# A minibinder against a LytTR-type domain protein

The starting design is a 90-residue minibinder that lays several strands and loops against an HTH LytTR-type domain-containing protein from Spirosomataceae.

Target sequence, possibly a single domain of the protein: MKANIHLGARTSASSHEIIKLEAQDNYTLVHFIDGRKLLSSTTLGTLEKRLQPFRFFRTNRSTVINLDYLDFFTVHYFTGNTLKTSKKNPKDIYLSRRREAAFAACVNA

Starting design: EKKIKFKVDGKDVEFNTNAVYLVKRVLFVFVKFDGRYVMVKMPAYVDKDGNLKADVNYAKVKGPGYHLTDKELAKKIASAVFEEVKRHVQ

Computed backbone of the complex, before any changes:
């Protein structure tokens, strides 16, 4: 049993329960593997820091994913000026240009 | 939302109906198996009649720091999970 991480909103959870985190204005929406969601006033950057001991990766300004569930996500690499809004598919993850090298290093390690 | 519980080879299996996803011809079901959080994945699609089809022979059961290598057990888990998905999620 892994140690619990404090997520704010009087909630703690195992890293194994979390699939991704998304910034929403001044809040962070935490997505759990069982479909639950938690809206926390703790910022994405702060939560990212608490998750540093675990296999989480910041893909862009607004998203941190759990690499232990990478197979679930469809990762879209930066392809220039193509603005594709896949608003209906929450499994689509968009990797910013600045994060591509770090991502390749993480998944190939 | 419905929590589904059963046993495979005497081990506890549970998942929520909200934790079932069909993504690019792969069925993903997030499951608690024998106390571990795992992802059960198998090739799958919905045919033109609306019926969910899956190939349990290619199923994988894996999670944080864990990959079930017993292929027969993986198939049993996937088969049982798939039948429960058909019963409760369609």
């Amino acid at each position: 049993m892994k140690a619990n991480i404090h997520l704010g909103a009087r909630t703690s959870a195992s890293s194994h329960e979390i699939i991704k985190l998304e910034a929403q204005d001044n809040y962070t929406l935490v997505h759990f593997i069982d479909g639950r969601k938690l809206l926390s006033s703790t910022t994405l950057g702060t939560l990212e820091k608490r998750l540093q001991p675990f296999r989480f990766f910041r893909t862009n300004r607004s998203t941190v994913i759990n690499l232990d569930y990478l197979d679930f996500f469809t990762v879209h690499y930066f392809t220039g000026n193509t603005l594709k809004t896949s608003k209906k598919n929450p499994k689509d993850i968009y990797l910013s240009r600045r994060r591509e090298a770090a991502f390749a290093a993480c998944v190939n390690a | 939302e419905k929590k589904i519980k059963f046993k495979v080879d005497g081990k506890d299996v549970e998942f929520n109906t909200n934790a079932v996803y069909l993504v690019k011809r792969v069925l993903f079901v997030f499951v608690k198996f024998d106390g571990r959080y795992v992802m059960v994945k198998m090739p799958a699609y919905v045919d033109k009649d609306g019926n969910l089809k899956a190939d349990v022979n290619y199923a994988k059961v894996k999670g944080p720091g864990y990959h079930l290598t017993d292929k027969e057990l993986a198939k049993k888990i996937a088969s049982a999970v798939f039948e429960e998905v058909k019963r409760h999620v369609q």

On the binder's third strand, Phe28 rests on target Asp71 and Phe72, and Phe30 meets target Ile19, Ile33, Tyr69 and Phe72. On the fourth, Tyr37 covers target His16, Glu17 and Ile33. Binder Lys41 and Lys62 form salt bridges with target Asp71, while loops reach target Asp34, Asp68 and Lys91.

All structures and binding changes here are computed, and none is confirmed by measurement.

## The loop by target Asp34 and the neighboring strands

Trial 1 mutates Asn18 to Thr, which I'd call a predicted winner for binding. In this loop, Asn only grazes target Asp34 and Gly35, whereas Thr hydrogen-bonds to the Asp34 backbone. Its shorter, branched side chain probably positions a donor better. This becomes the working design.

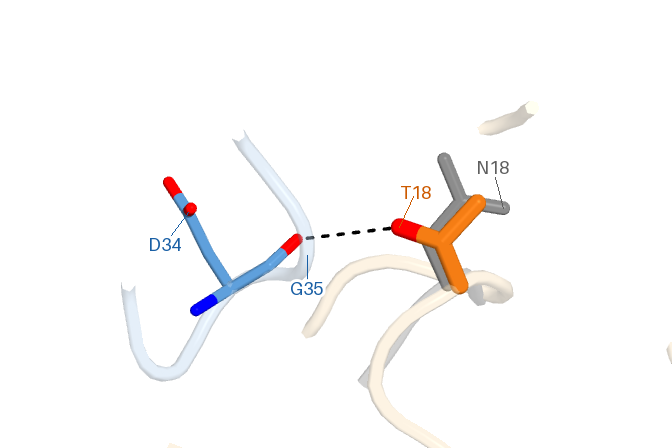
Asn18 to Thr beside target Asp34 and Gly35, with the old side chain gray, the new one orange and target residues blue. Only one of the repeated predictions is pictured each time, with dashes for its possible hydrogen bonds; some don't hold up in repeat predictions, and the text doesn't count them.

Trial 2 installs Phe28 to Val, Tyr37 to Trp and Lys41 to Met, and the binder is expected to prove superior. Val28 keeps target Phe72 but leaves Asp71, and Trp37 keeps target His16 and Ile33 but leaves Glu17. Met41 packs against target Asp71 in place of the salt bridge. Elsewhere, binder Lys24 gains a salt bridge to target Asp92, and binder Met39 reaches target Tyr69. No single mutation can take the credit, and all three carry forward.

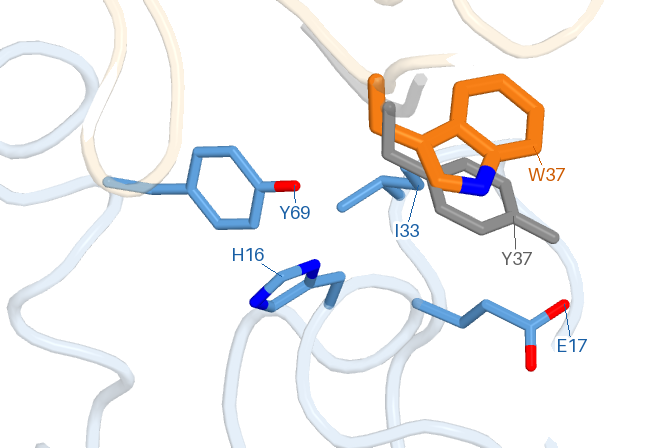
Tyr37 to Trp with target His16, Glu17, Ile33 and Tyr69.

Trial 3 applies Ala19 to Gln, and predicted binding is roughly maintained. Ala touches target Asp34, while Gln spreads across Ile33, Asp34 and Gly35 and hydrogen-bonds to the Ile33 backbone. Binder Trp37 also reaches Asp34, but the binder loses its Thr18 hydrogen bond, Lys24 salt bridge and Val28 packing. Gains and losses seem to cancel, and Ala19 stays.

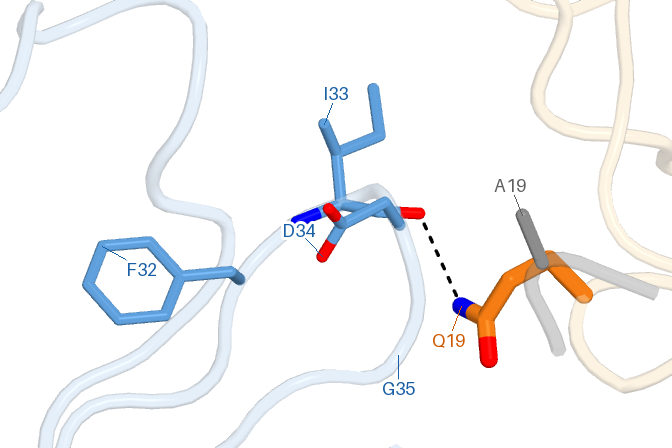
Ala19 to Gln with target Phe32, Ile33, Asp34 and Gly35.

## Target Ile33, Tyr69, Phe72 and their surroundings

Trial 4 combines Ala19 to Met, Tyr21 to Trp and Phe30 to Trp, a set I'd call a heavy loser for predicted binding. In the working design, Ala19 lies against target Asp34, loop residue Tyr21 against target Phe72 and Pro90, and Phe30 in a hydrophobic patch. The variant cannot be placed reliably, so crowding by three larger side chains is only a guess. None is kept.

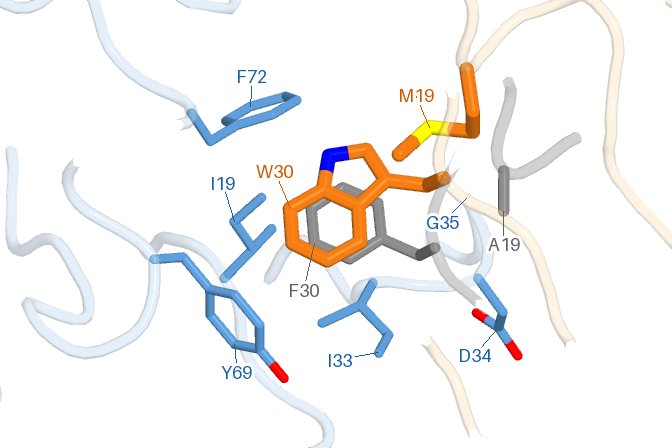
Phe30 to Trp and Ala19 to Met with target Ile19, Ile33, Asp34, Gly35, Tyr69 and Phe72.

Trial 5 installs Ala19 to Leu, Phe30 to Glu and Lys62 to Met, and the binder is predicted to prove far inferior. No trustworthy arrangement emerges. The set brings a charge to the hydrophobic patch and removes the charge paired with target Asp71. Either could hurt, as could the bulkier Leu19.

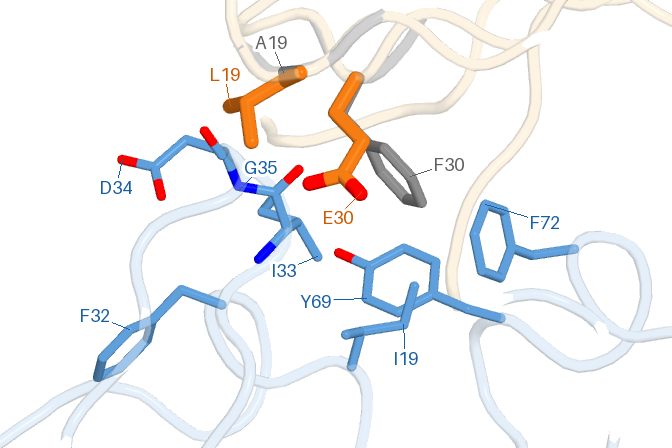
Phe30 to Glu and Ala19 to Leu, overlaid on the earlier pose, near target Ile19, Ile33, Asp34, Tyr69 and Phe72.

Trial 6 applies Ala19 to Thr, Tyr21 to His and Phe30 to Gln, and computed binding is greatly reduced. The binder's position is uncertain. Both aromatic residues that touched target Phe72 give way to more polar ones, which plausibly cover it poorly, though the mutations are not separated.

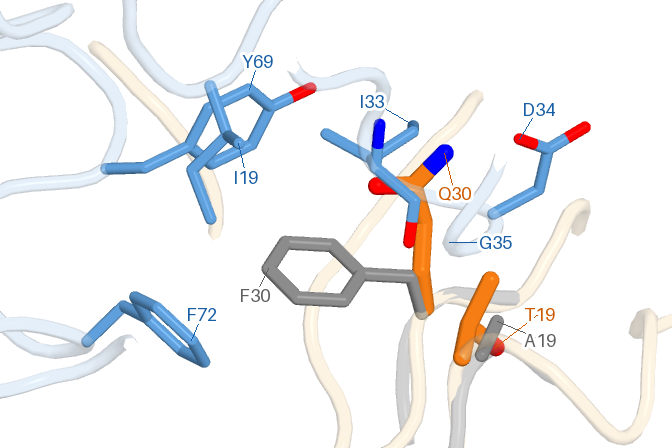
Phe30 to Gln and Ala19 to Thr, overlaid on the earlier pose, near target Ile19, Ile33, Asp34, Tyr69 and Phe72.

Trial 7 makes the loop mutations Val23 to Tyr, Gly63 to Ile and Pro64 to Ser, together a predicted loser. Tyr23 contacts target Lys91 as Val did. Gly63 skimmed target Asp68 and Tyr69, and Ile finds no lasting partner. Pro64 sat against target His16, Asp68 and Tyr69, whereas Ser only brushes the first two. The binder's Lys24 salt bridge also goes, so the added bulk appears to make up for none of the losses.

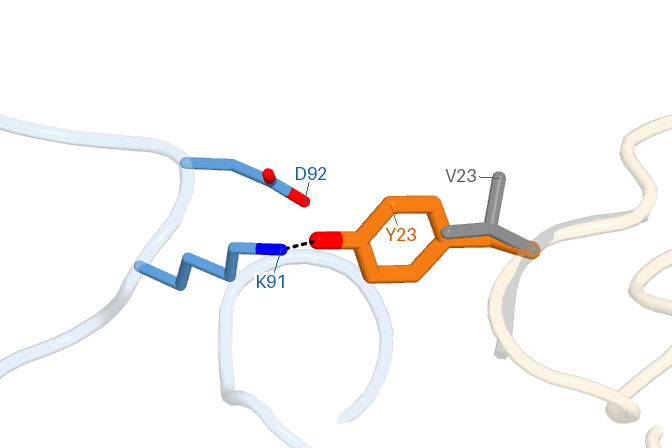
Val23 to Tyr near target Lys91 and Asp92, with the old binder overlaid on the new pose.

Trial 8 installs Phe30 to Met alone, and the binder is expected to prove inferior. Met still reaches target Ile33 and Phe72 but lets go of Ile19 and Tyr69. A flexible hydrophobic chain apparently covers only part of what the flat ring spans. Phe30 stays.

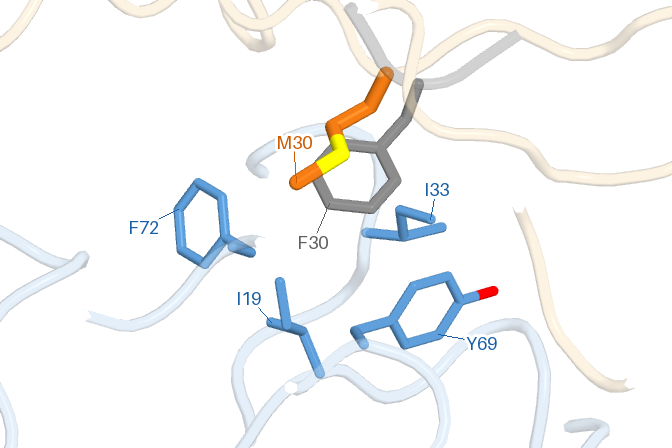
Phe30 to Met with target Ile19, Ile33, Tyr69 and Phe72.

Trial 9 applies Tyr21 to Thr, Val26 to Glu and Val28 to Leu, and predicted binding falls sharply. Before mutation, Tyr21 and Val28 both touch target Phe72, and loop residue Val26 just reaches target Lys91. Afterward there is no dependable complex to inspect. Disturbed packing around Phe72 is one possible cause.

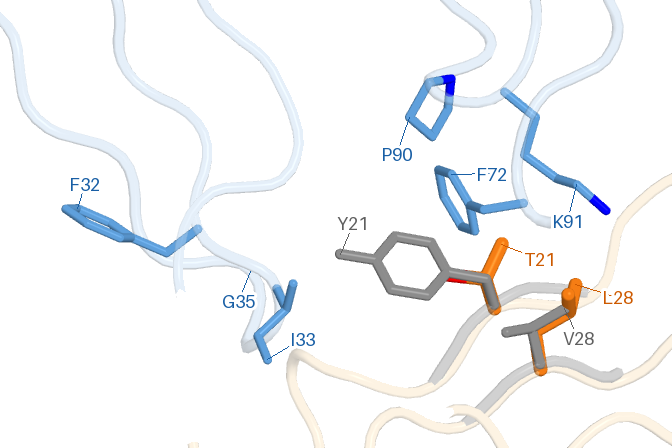
Tyr21 to Thr and Val28 to Leu, overlaid on the earlier pose, near target Ile33, Phe72, Pro90 and Lys91.

Trial 10 combines Tyr21 to Leu, Val23 to Ile and Phe30 to Leu, which I'd call a predicted loser by a wide margin. The old residues cover target Pro90, Lys91 and the hydrophobic patch, while the variant has no settled placement. All the replacements are nonpolar, suggesting that shape matters as well as hydrophobicity.

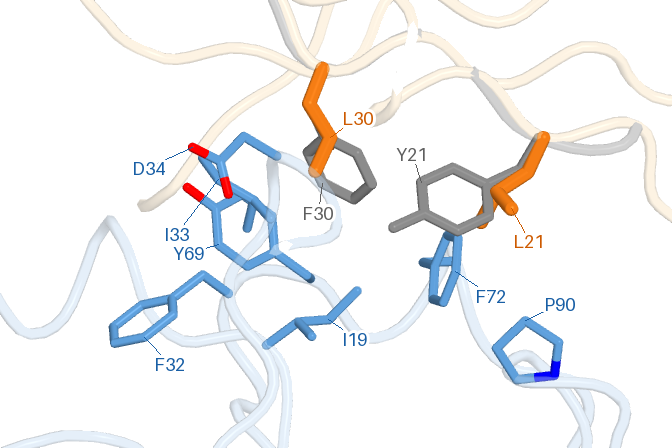
Tyr21 to Leu and Phe30 to Leu, overlaid on the earlier pose, near target Ile19, Ile33, Tyr69, Phe72 and Pro90.

Trial 11 installs Lys24 to Gly, Phe30 to Ser and Met39 to Val, and the modelled binder proves far inferior. Its contacts cannot be read with confidence. The set removes the partner of target Asp92 and shortens two side chains lying on target Tyr69 and Phe72, so several losses may add up.

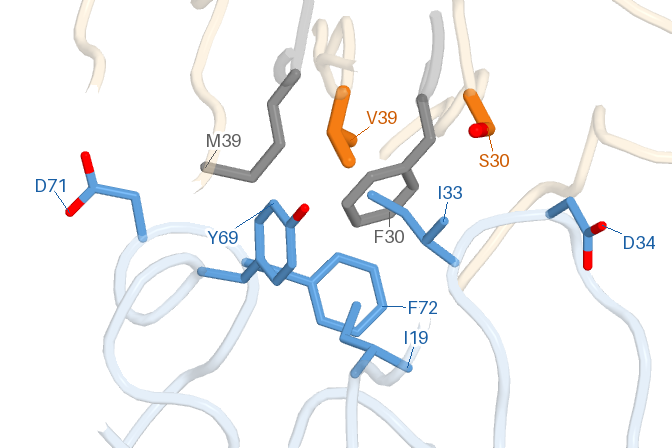
Phe30 to Ser and Met39 to Val with target Ile19, Ile33, Asp34, Tyr69, Asp71 and Phe72.

## Along target Asp68 to Phe72

Trial 12 applies Pro64 to Leu, and computed binding is greatly reduced. Leu retains target His16 and Asp68 but loses Tyr69, and the binder shifts. Its Val23 leaves target Lys91 and, along with binder Val26, meets target Val75, while binder Lys24 meets target His76. Proline's compact, rigid ring may help seat the binder, which would also fit the Ser variant in trial 7.

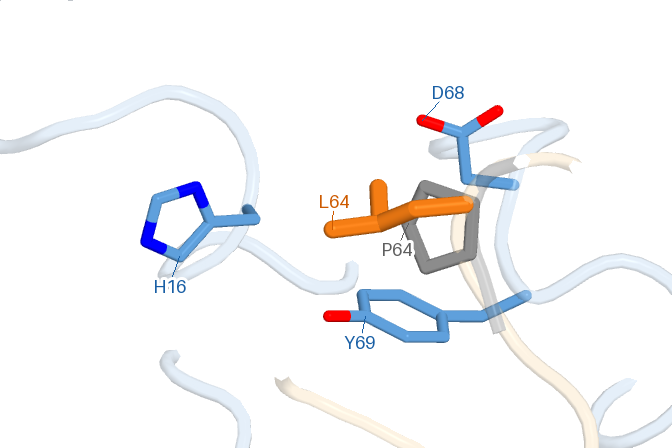
Pro64 to Leu near target His16, Asp68 and Tyr69, with the old binder overlaid on the new pose.

Trial 13 makes Phe30 to Glu alone, and I'd call it a severe loser in the prediction. The ring's packing gives way to no credible binding mode. This part of trial 5 is thus damaging by itself, probably because burying a carboxylate among nonpolar side chains is costly.

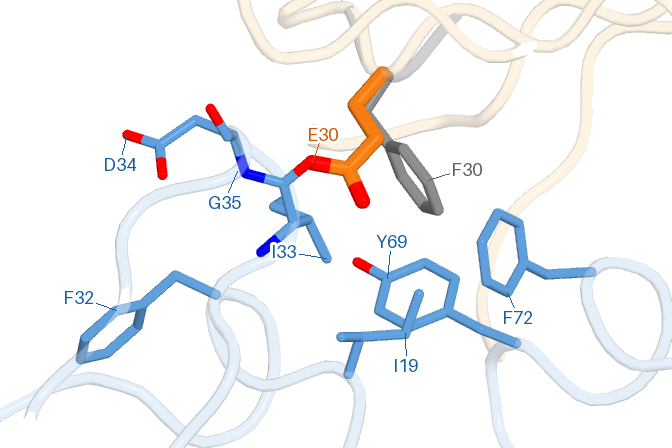
Phe30 to Glu, overlaid on the earlier pose, near target Ile19, Ile33, Asp34, Tyr69 and Phe72.

Trial 14 installs Lys62 to Glu on the seventh strand, and the binder is expected to prove far inferior. The salt bridge to target Asp71 becomes a close approach of two negative charges, and the binder moves. Lost attraction and new repulsion are the likely causes.

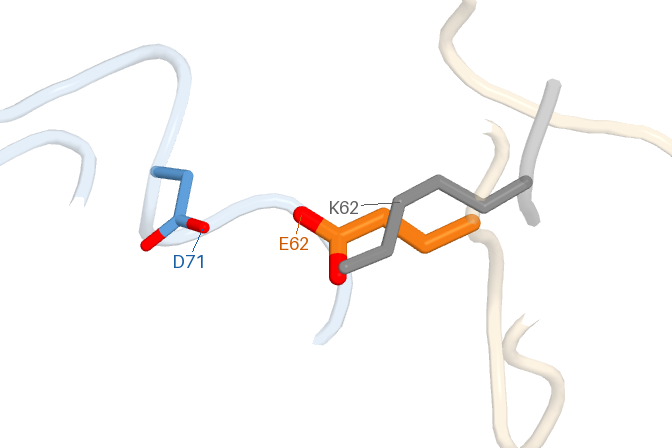
Lys62 to Glu with target Asp71.

Trial 15 applies Phe30 to Ile, and predicted binding drops steeply. The variant has no reliable docking position. Ile is hydrophobic and suits a strand, but its short, branched shape probably cannot span the patch from target Ile19 to Phe72. The longer Met lost less.

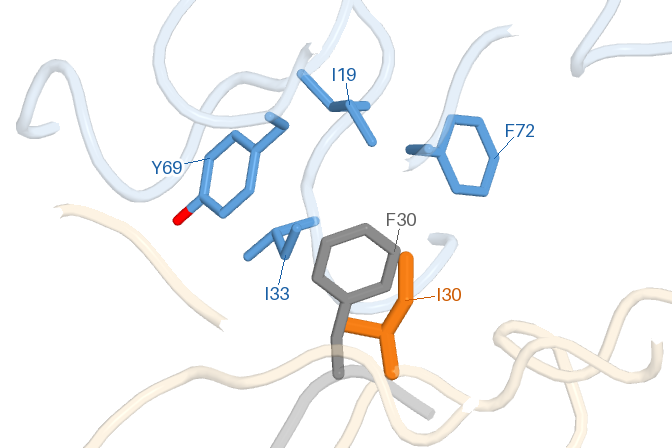
Phe30 to Ile with target Ile19, Ile33, Tyr69 and Phe72.

## Between target Phe72 and Lys91

Trial 16 combines Asn16 to Leu, Tyr21 to Leu and Val26 to Lys, which I'd call a heavy predicted loser. Asn16, on the second strand, had only glancing contact with target Asp34, as Val26 did with target Lys91. The new interface is unresolved. Losing the ring against target Phe72 and Pro90 could matter, as could a positive charge near Lys91.

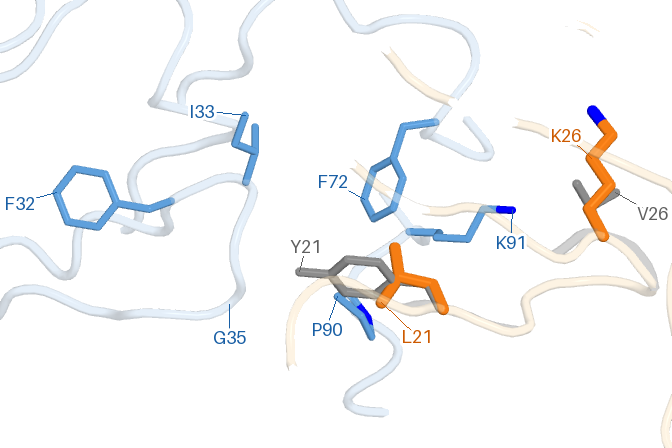
Tyr21 to Leu and Val26 to Lys, overlaid on the earlier pose, near target Ile33, Phe72, Pro90 and Lys91.

Trial 17 installs Met39 to Gln on the fourth strand, and the binder is predicted to prove far inferior. Met lies against target Tyr69 and Phe72, while the Gln variant cannot be positioned with confidence. The side chains are similar in length, which points to the polar amide as a poor match for these rings.

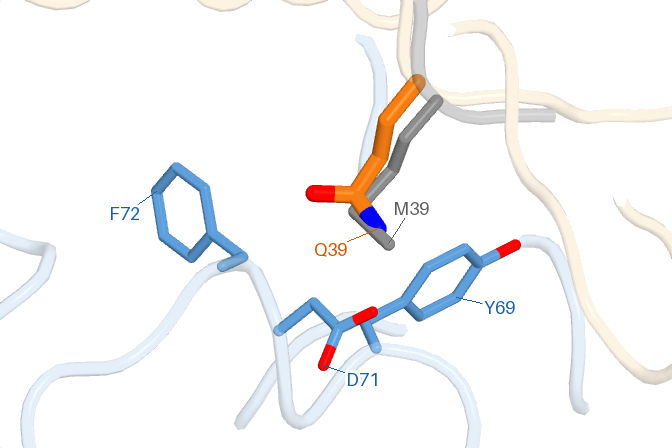
Met39 to Gln with target Tyr69, Asp71 and Phe72.

Trial 18 applies Val26 to Pro, and computed binding is enhanced. A faint contact with target Lys91 becomes a hydrogen bond from the binder's backbone. Binder Val23 and Lys24 also gain backbone hydrogen bonds to Lys91, with Val23 giving up its packing there. Proline may hold the loop so that its carbonyls face the lysine. Pro26 joins the working design.

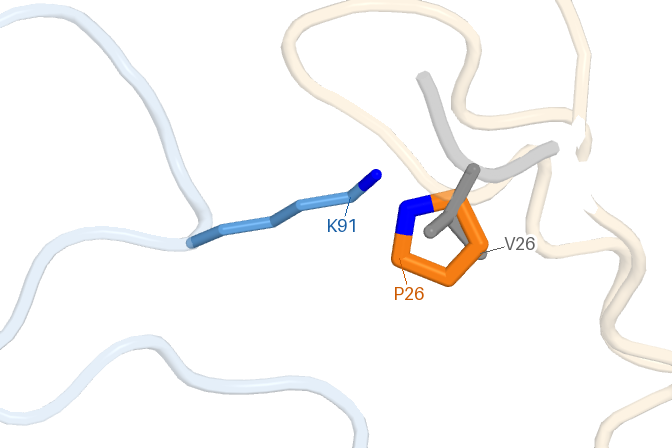
Val26 to Pro with target Lys91.

Trial 19 combines Pro26 to Glu, Met41 to Arg and Lys62 to Arg, a set I'd call a major loser for predicted binding. Glu26 forms a salt bridge with target Lys91, and Arg62 preserves the one with target Asp71. Arg41 hydrogen-bonds to the Asp71 backbone but brings positive charge close to Lys91. Binder Val23 reverts from hydrogen bonding to packing, and binder Tyr21 loses its hydrogen bonds to the backbone of target Ile33 and Gly35. Repulsion and a looser loop may outweigh the new bonds. The set is not kept.

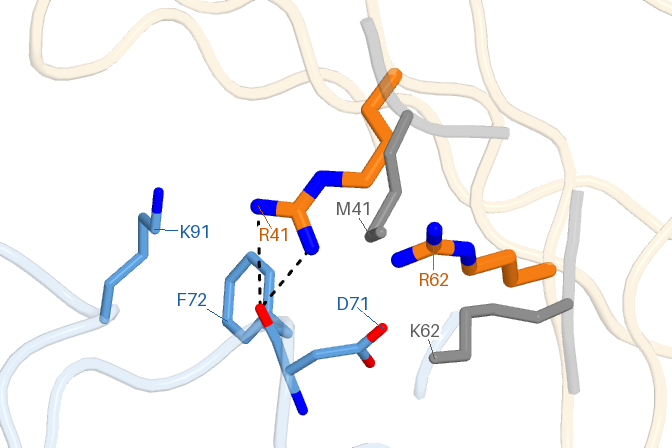
Met41 to Arg and Lys62 to Arg with target Asp71, Phe72 and Lys91.

## The whole interface

The best design is the working design from trial 18, carrying Asn18 to Thr, Val26 to Pro, Phe28 to Val, Tyr37 to Trp and Lys41 to Met. It is predicted to bind far better than the start, with a confidently modelled interface.

Final design: EKKIKFKVDGKDVEFNTTAVYLVKRPLVVFVKFDGRWVMVMMPAYVDKDGNLKADVNYAKVKGPGYHLTDKELAKKIASAVFEEVKRHVQ

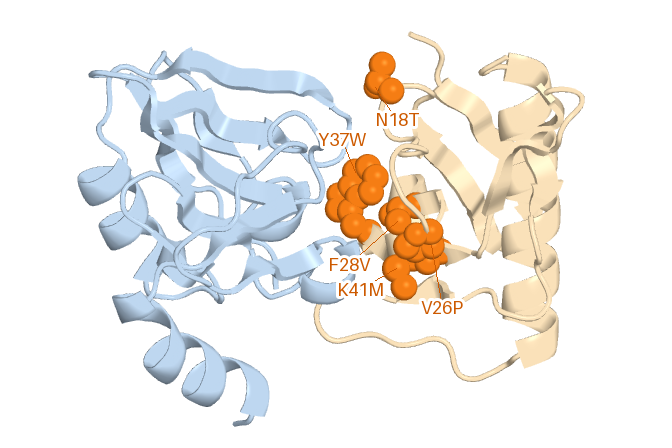
The final complex, with the target pale blue, the binder pale orange and side chains that differ from the start as orange spheres.

The predictions favor a closely fitted hydrophobic center over target Ile19, Ile33, Tyr69 and Phe72. On the binder, that means Phe at 30, nonpolar Met at 39 and compact Pro at 64. Binder Tyr21 also looks worth keeping, although it is only ever replaced alongside other residues. Val28, Trp37 and Met41 are supported as a group.

Around that center, the predictions favor Lys62 opposite target Asp71, Thr18 bonding to the backbone of target Asp34, and a Pro26 loop that offers its backbone to target Lys91 while binder Lys24 pairs with target Asp92.

They disfavor polar or aliphatic replacements for binder Phe30, an amide at 39, Leu at 64 and negative charge at 62. They also caution against adding a hydrogen bond or salt bridge at the expense of neighboring contacts.